# Designing a minibinder against an HI0074 family subunit

A binder that lies across a set of helices has two chemical jobs: it must cover the nonpolar patches, and it must accommodate the charged side chains among them, which are costly to take out of water without a partner. That is the problem posed by the HI0074 family nucleotidyltransferase substrate-binding subunit from Bacillaceae, where the site mixes alanine, leucine and phenylalanine with arginine, lysine and aspartate. All structures and outcomes here are computed predictions, plausible but not confirmed by measurement.

Target sequence: MNDIIRDAAIQRFEFTFEASWKAAKQYLFDIEGLDIGSPKGVIRSSREVGLLSDDETILALKMVDHRNLTVYTYNEELSIEIFQQLTNYLDLIGKWLKQIKERC

Starting design: MANRFSKILIDLILENLEFLAALPSNPEDKSKALKLIKGLLVQEGVIKKVAKRIFEGDKEDPTQEEVEEWRKEFAEEVERQ

Here is the predicted structure of the unmutated complex.
């Protein structure tokens, strides 16, 4: 039962991550004039324009690495590891998007 | 050229975060967890449709009425599955 809920949460995180970094990409293009084509690039540019702190940027780059690893979550240890971080990643994304919204 | 950035899309993603954060790590009530997952699937459908409108289609924000109509449509679809 817990592995079913964990799998669902990780899949919903994958969707949320993709929607979020693409929204940030669009903000950087439309408002900041920056055309960035990768999630890590968007995160680093977000630091440069002040949307993320240094510590938030480090966590965000780790989040991208975990997002890329979700294709291997048939491995239970990896899926537990990623799941244990989800609260931190969701909080980070929330702060990131609220910062974007405030500037518009 | 129309601005493609959208506050409505941001709000929908923030709502999605709230649902996702509510999923329990050790659920005592499987029915409650399933309802949250269904709500997330509805929200994802709405987010996809709004994003398509903004980035690929008219490049204009949908109205709140349109968003609620889409939410109702996806809710019905999720319940059929």
């Amino acid at each position: 039962m817990n592995d079913i809920i964990r799998d669902a949460a990780i899949q919903r995180f994958e969707f949320t991550f993709e929607a979020s970094w693409k929204a940030a990409k669009q903000y950087l293009f439309d408002i900041e004039g920056l055309d960035i084509g990768s999630p890590k690039g968007v995160i680093r540019s977000s630091r440069e324009v002040g949307l993320l702190s240094d510590d938030e940027t480090i966590l965000a780059l780790k989040m991208v690495d975990h997002r890329n690893l979700t294709v291997y979550t048939y491995n239970e240890e990896l899926s537990i590891e990623i799941f244990q971080q989800l609260t931190n990643y969701l909080d980070l994304i929330g702060k990131w998007l609220k910062q974007i919204k405030e500037r518009c | 050229m129309a601005n493609r950035f959208s506050k409505i899309l941001i709000d929908l993603i923030l709502e999605n975060l709230e649902f996702l954060a509510a999923l329990p790590s050790n659920p005592e009530d499987k029915s409650k967890a399933l309802k949250l997952i269904k709500g997330l699937l509805v929200q994802e459908g709405v987010i996809k449709k709004v994003a398509k409108r903004i980035f690929e289609g008219d490049k204009e924000d949908p109205t709140q009425e349109e968003v609620e109509e889409w939410r109702k449509e996806f809710a019905e679809e999720v319940e059929r599955q």

The design is an 81-residue minibinder that meets the target with its first two helices and nearby loops. Each variant is made from the running best and compared with it. Target residues are always identified as such, and all others belong to the binder.

1. L17E/E44S alters both helices. L17, in the first, rests against target T16, L90 and I93, while E44, in the second, lies against target R12 and F15 and forms a salt bridge with that arginine. The variant is predicted to bind far more weakly than the starting design. No reliable bound arrangement emerges, so new contacts cannot be read. Putting a charge in a largely nonpolar patch and removing a salt bridge could each contribute.

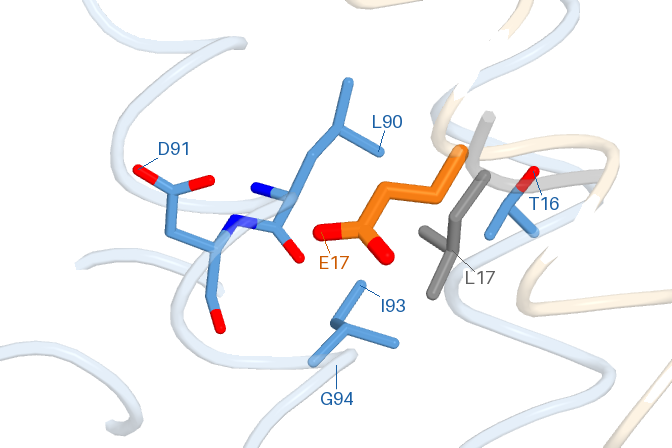
L17E is shown near target T16, L90 and I93, with the old side chain in gray, the new one in orange and target residues in blue. Each close-up shows one of several predicted models, with close polar atoms joined by dashes; only those that persist from model to model count as bonds in the text.

2. R4L/K7N replaces two positive residues. R4, in the opening loop, touches target Q26 and F29 and makes a backbone hydrogen bond to target D30. K7 lies against target C104 and hydrogen bonds to its backbone. Predicted binding is about the same, and the starting design stays. L4 has no lasting contact, N7 only grazes target K101, and F5 loses its backbone bond to target D30, while P24 gains contact with target F83. The lost interactions may be worth little, or the gain may offset them.

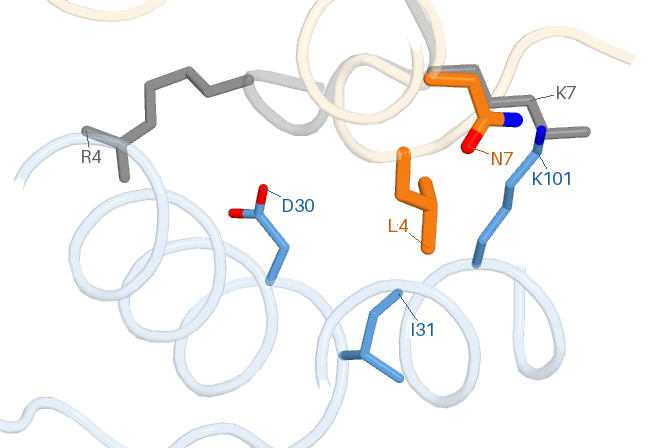
R4L/K7N appears with target D30, I31 and K101, the old binder superimposed on the new pose.

3. A21K/P27A changes two residues that hardly reach the target. A21, in the first helix, brushes target L90, and P27, in the following loop, skims target N2 and I5. The pair is predicted to improve binding, and both replacements enter the running best. K21 lies against target L90 and forms a salt bridge with target D91, while A27 still makes only glancing contacts. Elsewhere, P24 gains target F83 and R4 loses target F29. Lysine plausibly suits this spot because its hydrocarbon stem can cover the leucine while its tip meets the aspartate, though P27A may share the credit.

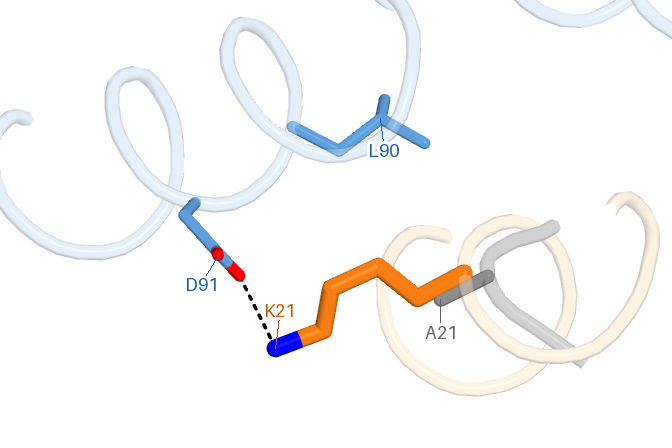
A21K is shown beside target L90 and D91.

4. F5I/I13W removes one aromatic ring system and introduces another. F5, in the opening loop, contacts target Y27, D30, I100 and C104, and I13, in the first helix, touches target A19 and L97. By the score, this variant is inferior. I5 reaches target Q26, Y27 and C104 but loses target I100 and D30, and W13 keeps only target A19. R4 and F55 also lose contacts. Isoleucine may lack the ring's reach, and tryptophan may be too bulky to fit as I13 does.

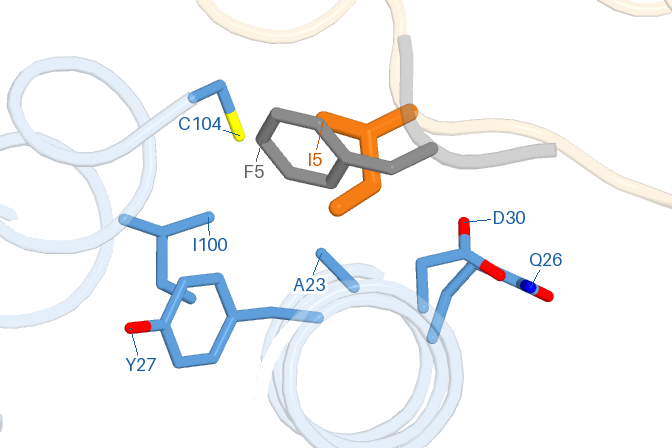
F5I is shown among target Q26, Y27, D30, I100 and C104.

5. L17F/E44H puts rings in place of the leucine that covers target T16, L90 and I93 and the glutamate that pairs with target R12. Together they are predicted to impair binding severely. The binder cannot be placed with confidence, so any explanation is tentative. Phenylalanine is nonpolar but may be the wrong shape here, and histidine offers the arginine no negative charge.

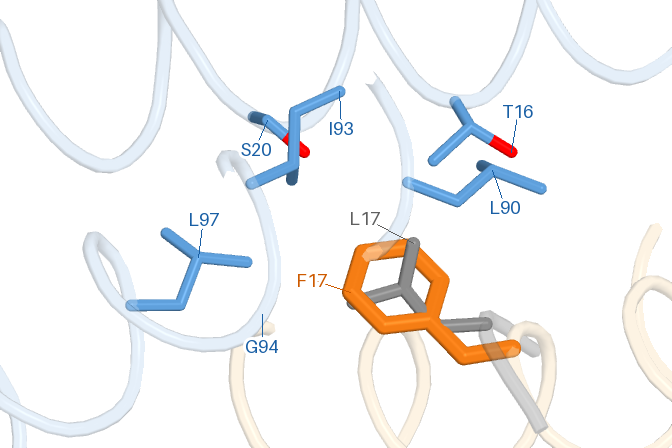
L17F appears with target T16, L90, I93 and L97.

6. D11N/L17H acts on the first helix, where D11 forms a salt bridge with target K101 and L17 sits against target T16, L90 and I93. The result is predicted to bind more weakly. N11 hydrogen bonds to target K101. H17 contacts target L90, I93 and G94 and bonds to the backbone of target L90 and G94. Among other shifts, L14 loses target G94 and K98, and N16 loses its bond to target T16. The new polar contacts apparently do not repay the lost charge pair and disturbed packing.

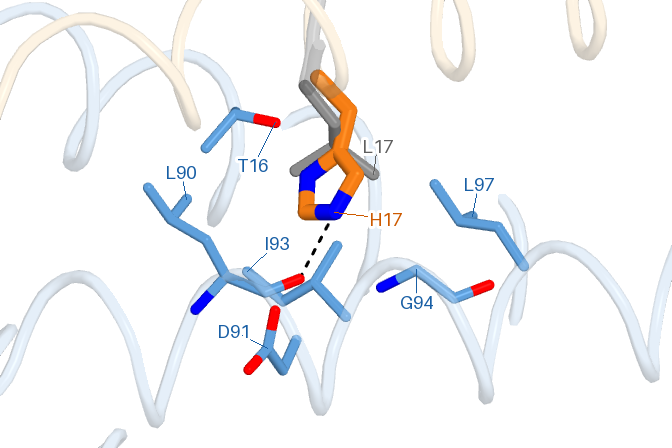
L17H is shown with target T16, L90, I93 and G94.

7. L17F/E44D enlarges the side chain facing target T16, L90 and I93, and shortens the acid facing target R12 and F15 by one carbon. It is far inferior by the score, and no trustworthy complex is available to inspect. Keeping the negative charge is not enough in this combination. Aspartate may fall short of the arginine, or F17 may be disruptive on its own.

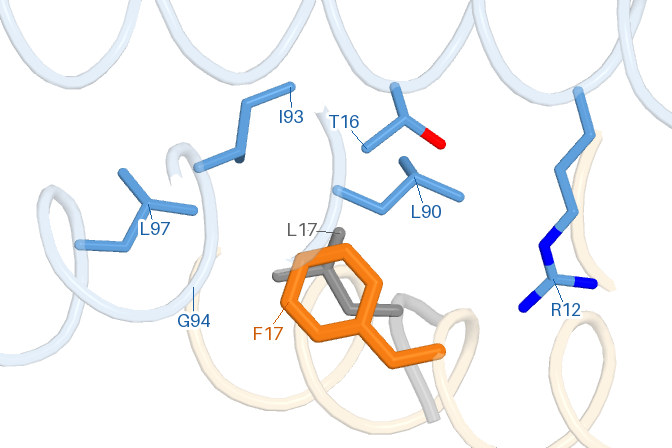
L17F is viewed alongside target R12, T16, L90 and I93.

8. I13K/I37A replaces an isoleucine in each helix. I13 touches target A19 and L97, and I37 covers target A8. Binding is predicted to be much weaker. The binder shifts on the target, and K13 contacts target A19 and bonds to its backbone but leaves target L97. A37 has no persistent partner, I10 also loses target L97, and R4 loses target Q26 and D30. A likely reading is that both helices give up nonpolar packing that holds them in place.

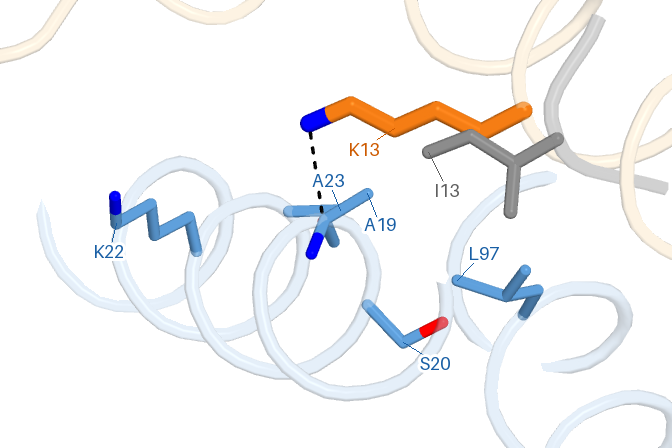
I13K is shown near target A19, S20, A23 and L97.

9. L14E/E44R adds one charge and reverses another. L14 lies over target G94, L97 and K98, and E44 is the partner of target R12. These replacements are predicted to impair binding. E14 keeps target L97 and forms a salt bridge with target K101, but leaves target G94 and K98. R44 still touches target F15 while bringing its positive charge close to target R12. Repulsion and lost packing probably outweigh the new salt bridge.

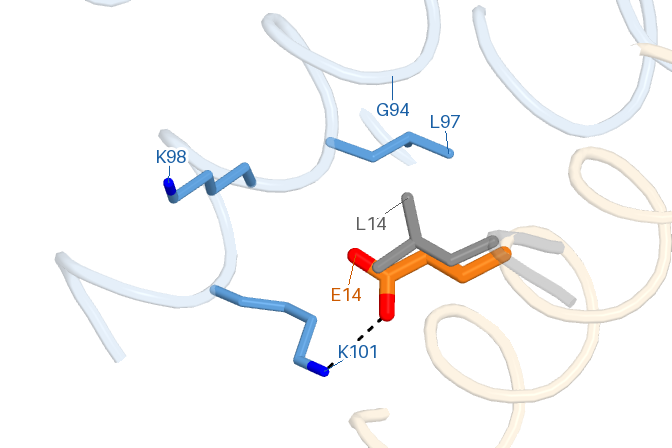
L14E appears among target G94, L97, K98 and K101.

10. F5Y/L23I adds a hydroxyl to the ring that meets target Y27, D30, I100 and C104, and moves the branch in the side chain that meets target I5 and A9. The score is essentially level, so neither replacement is kept. Y5 reproduces the contacts of F5, including the backbone bond. I23 holds only target A9, but L34 and I37 pick up target I5. The ring seems to do the same work either way, and other residues may make up for what position 23 gives up.

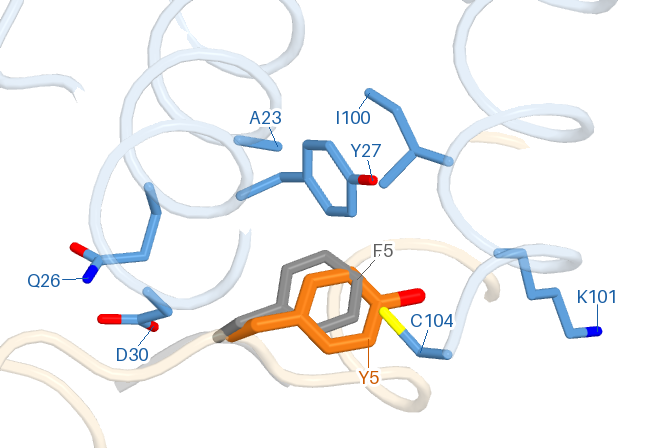
F5Y is shown with target Y27, D30, I100 and C104.

11. N3Y/A33M enlarges N3, a loop residue that just brushes target D30, and A33, which faces target I5 from the second helix. This variant is predicted to bind more weakly. Y3 remains marginal and M33 still contacts target I5, but I37 loses target A8. Methionine may hold the helix away where alanine permits a close approach, although the tyrosine could also be responsible.

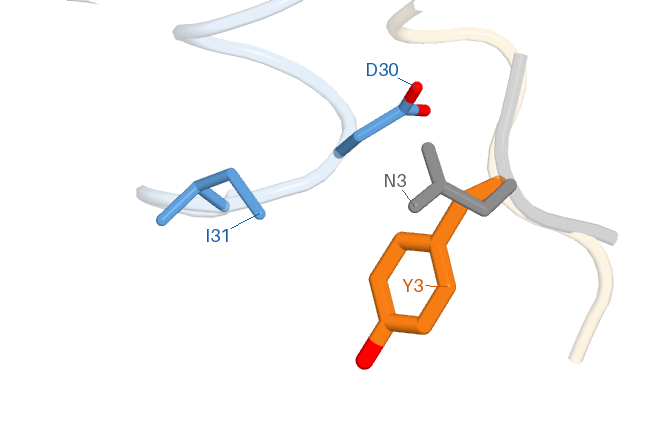
N3Y is shown beside target D30 and I31.

12. N3Y/I47M combines the same loop replacement, near target D30, with a change to I47, which rests on target F15. The combination is inferior by the score. Y3 finds no stable partner and M47 stays on target F15, while R4 loses target Q26 and D30 and I10 loses target K101. Both variants containing N3Y fare worse, which casts suspicion on it without isolating it. Flexible methionine may also pack less well than isoleucine.

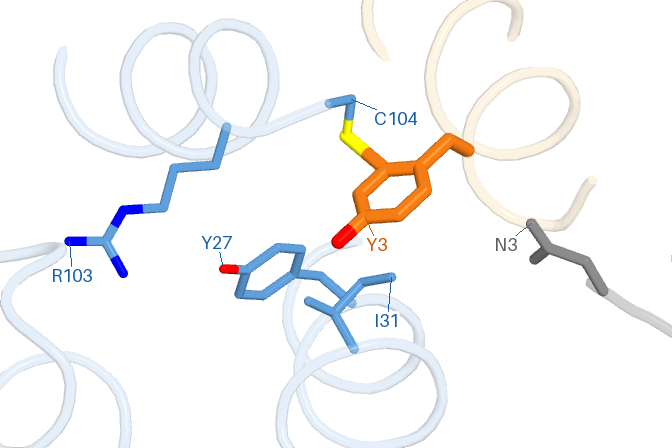
N3Y appears with target Y27, I31, R103 and C104, the old binder overlaid on the new pose.

13. K21F/A33T replaces the lysine that spans target L90 and D91 and the alanine against target I5. The pair is predicted to impair binding greatly. F21 touches target T87, L90 and D91 but cannot form the salt bridge. T33 stays on target I5, and L20 loses target F13. Covering an aspartate with an uncharged ring is probably costly. Threonine, which branches near the backbone and suits helices less well than alanine, may add to the penalty.

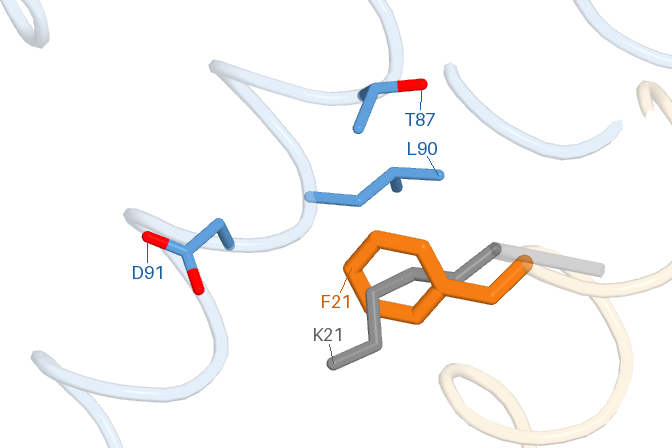
K21F is shown against target T87, L90 and D91.

14. L23F/A27L adds bulk around the end of the first helix. L23 contacts target I5 and A9, while A27 only skims target N2, I5 and F83. The variant is predicted to bind more weakly. F23 keeps both partners, L27 settles against target I5, R6 and F83, and K30 gains target I5, though R4 loses target Q26. These contacts, mostly gains, do not explain the decline.

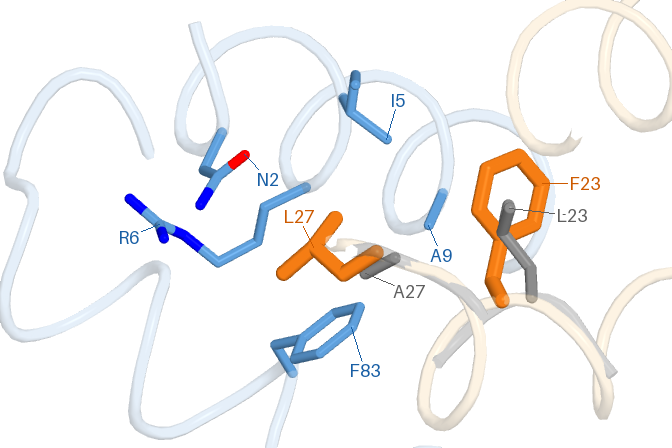
L23F/A27L appears with target N2, I5, R6, A9 and F83.

15. A2K/F55E introduces charges at A2, which has no regular contact with the target, and at F55, which touches target Q26 from the second helix. The result is predicted to bind more tightly and becomes the running best. Neither new side chain holds a contact with the target. N3 and F5 now meet target Q26, while R4 leaves it and loses its bond to target D30. The contacts give no clear cause. An indirect effect on the opening loop is possible, and neither replacement can be credited alone.

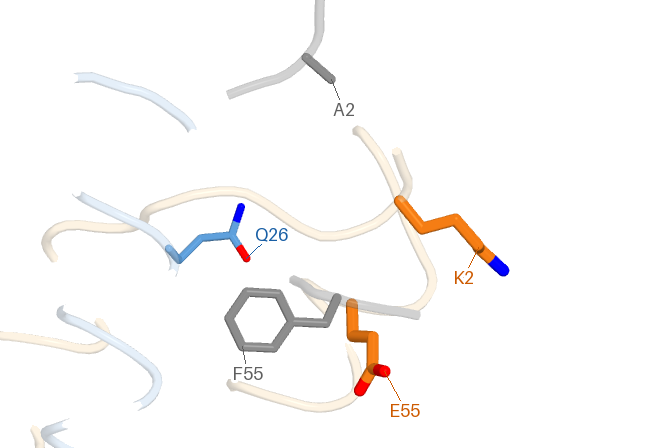
A2K/F55E is shown with target Q26.

16. I13L/L20F reshapes two nonpolar residues of the first helix. I13 touches target A19 and L97, and L20 touches target R12, F13 and L90. Predicted binding is largely unchanged, and the running best stands. L13 keeps the same partners, and F20 adds target T16. A27 gains target F83 and I37 gains target I5, while K21 loses packing against target D91 and P24 leaves target F83. The gains and losses appear to balance.

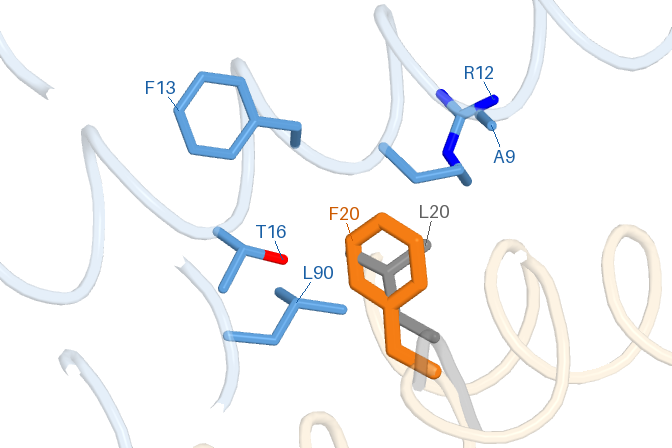
L20F is shown among target R12, F13, T16 and L90.

The best design overall is variant 15, which carries A2K/A21K/P27A/F55E. It is predicted to bind far more tightly than the starting design, and its interface is modelled with confidence.

Final design: MKNRFSKILIDLILENLEFLKALPSNAEDKSKALKLIKGLLVQEGVIKKVAKRIEEGDKEDPTQEEVEEWRKEFAEEVERQ

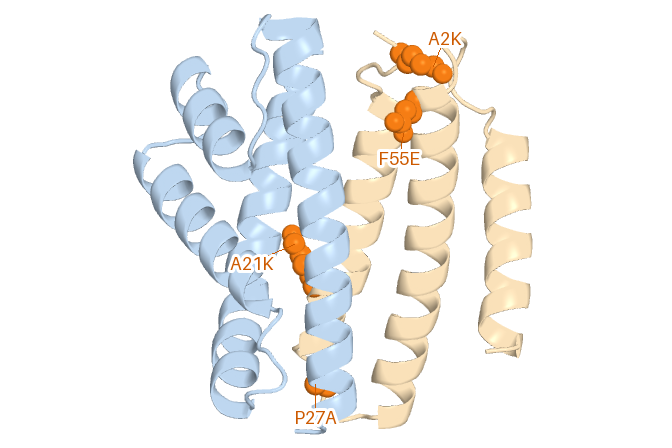
The final complex is shown with the target in pale blue, the binder in pale orange and the side chains that differ from the start as orange spheres.

Against this target, the predictions favor a nonpolar stripe along the first helix. I10, I13, L14, L17, L20 and L23 cover a surface running from target L97 and A19 past target L90 to target A9 and I5. The second helix adds a small A33 against target I5, with I37 on target A8 and I47 on target F15. In the opening loop, phenylalanine or tyrosine at position 5 reaches target Y27, I100 and C104. Leucine at 13, phenylalanine at 20 and isoleucine at 23 are tolerated in the combinations tried.

Around this core, the predictions favor complementary charges: D11 for target K101, K21 for target D91 and E44 for target R12. The best design also has alanine at 27 and charges at 2 and 55, for reasons that remain unclear.

Because every replacement comes with a partner, warnings about single positions are inferences. The predictions most consistently disfavor changing L17 and E44 together. They also argue against charges at 13, 14 or 17, tryptophan at 13, a positive residue facing target R12, a nonpolar ring over target D91, and extra bulk at 3 or 33 or at 23 and 27 together. Side chains that match the target in size and charge appear to matter more than simply touching more of it.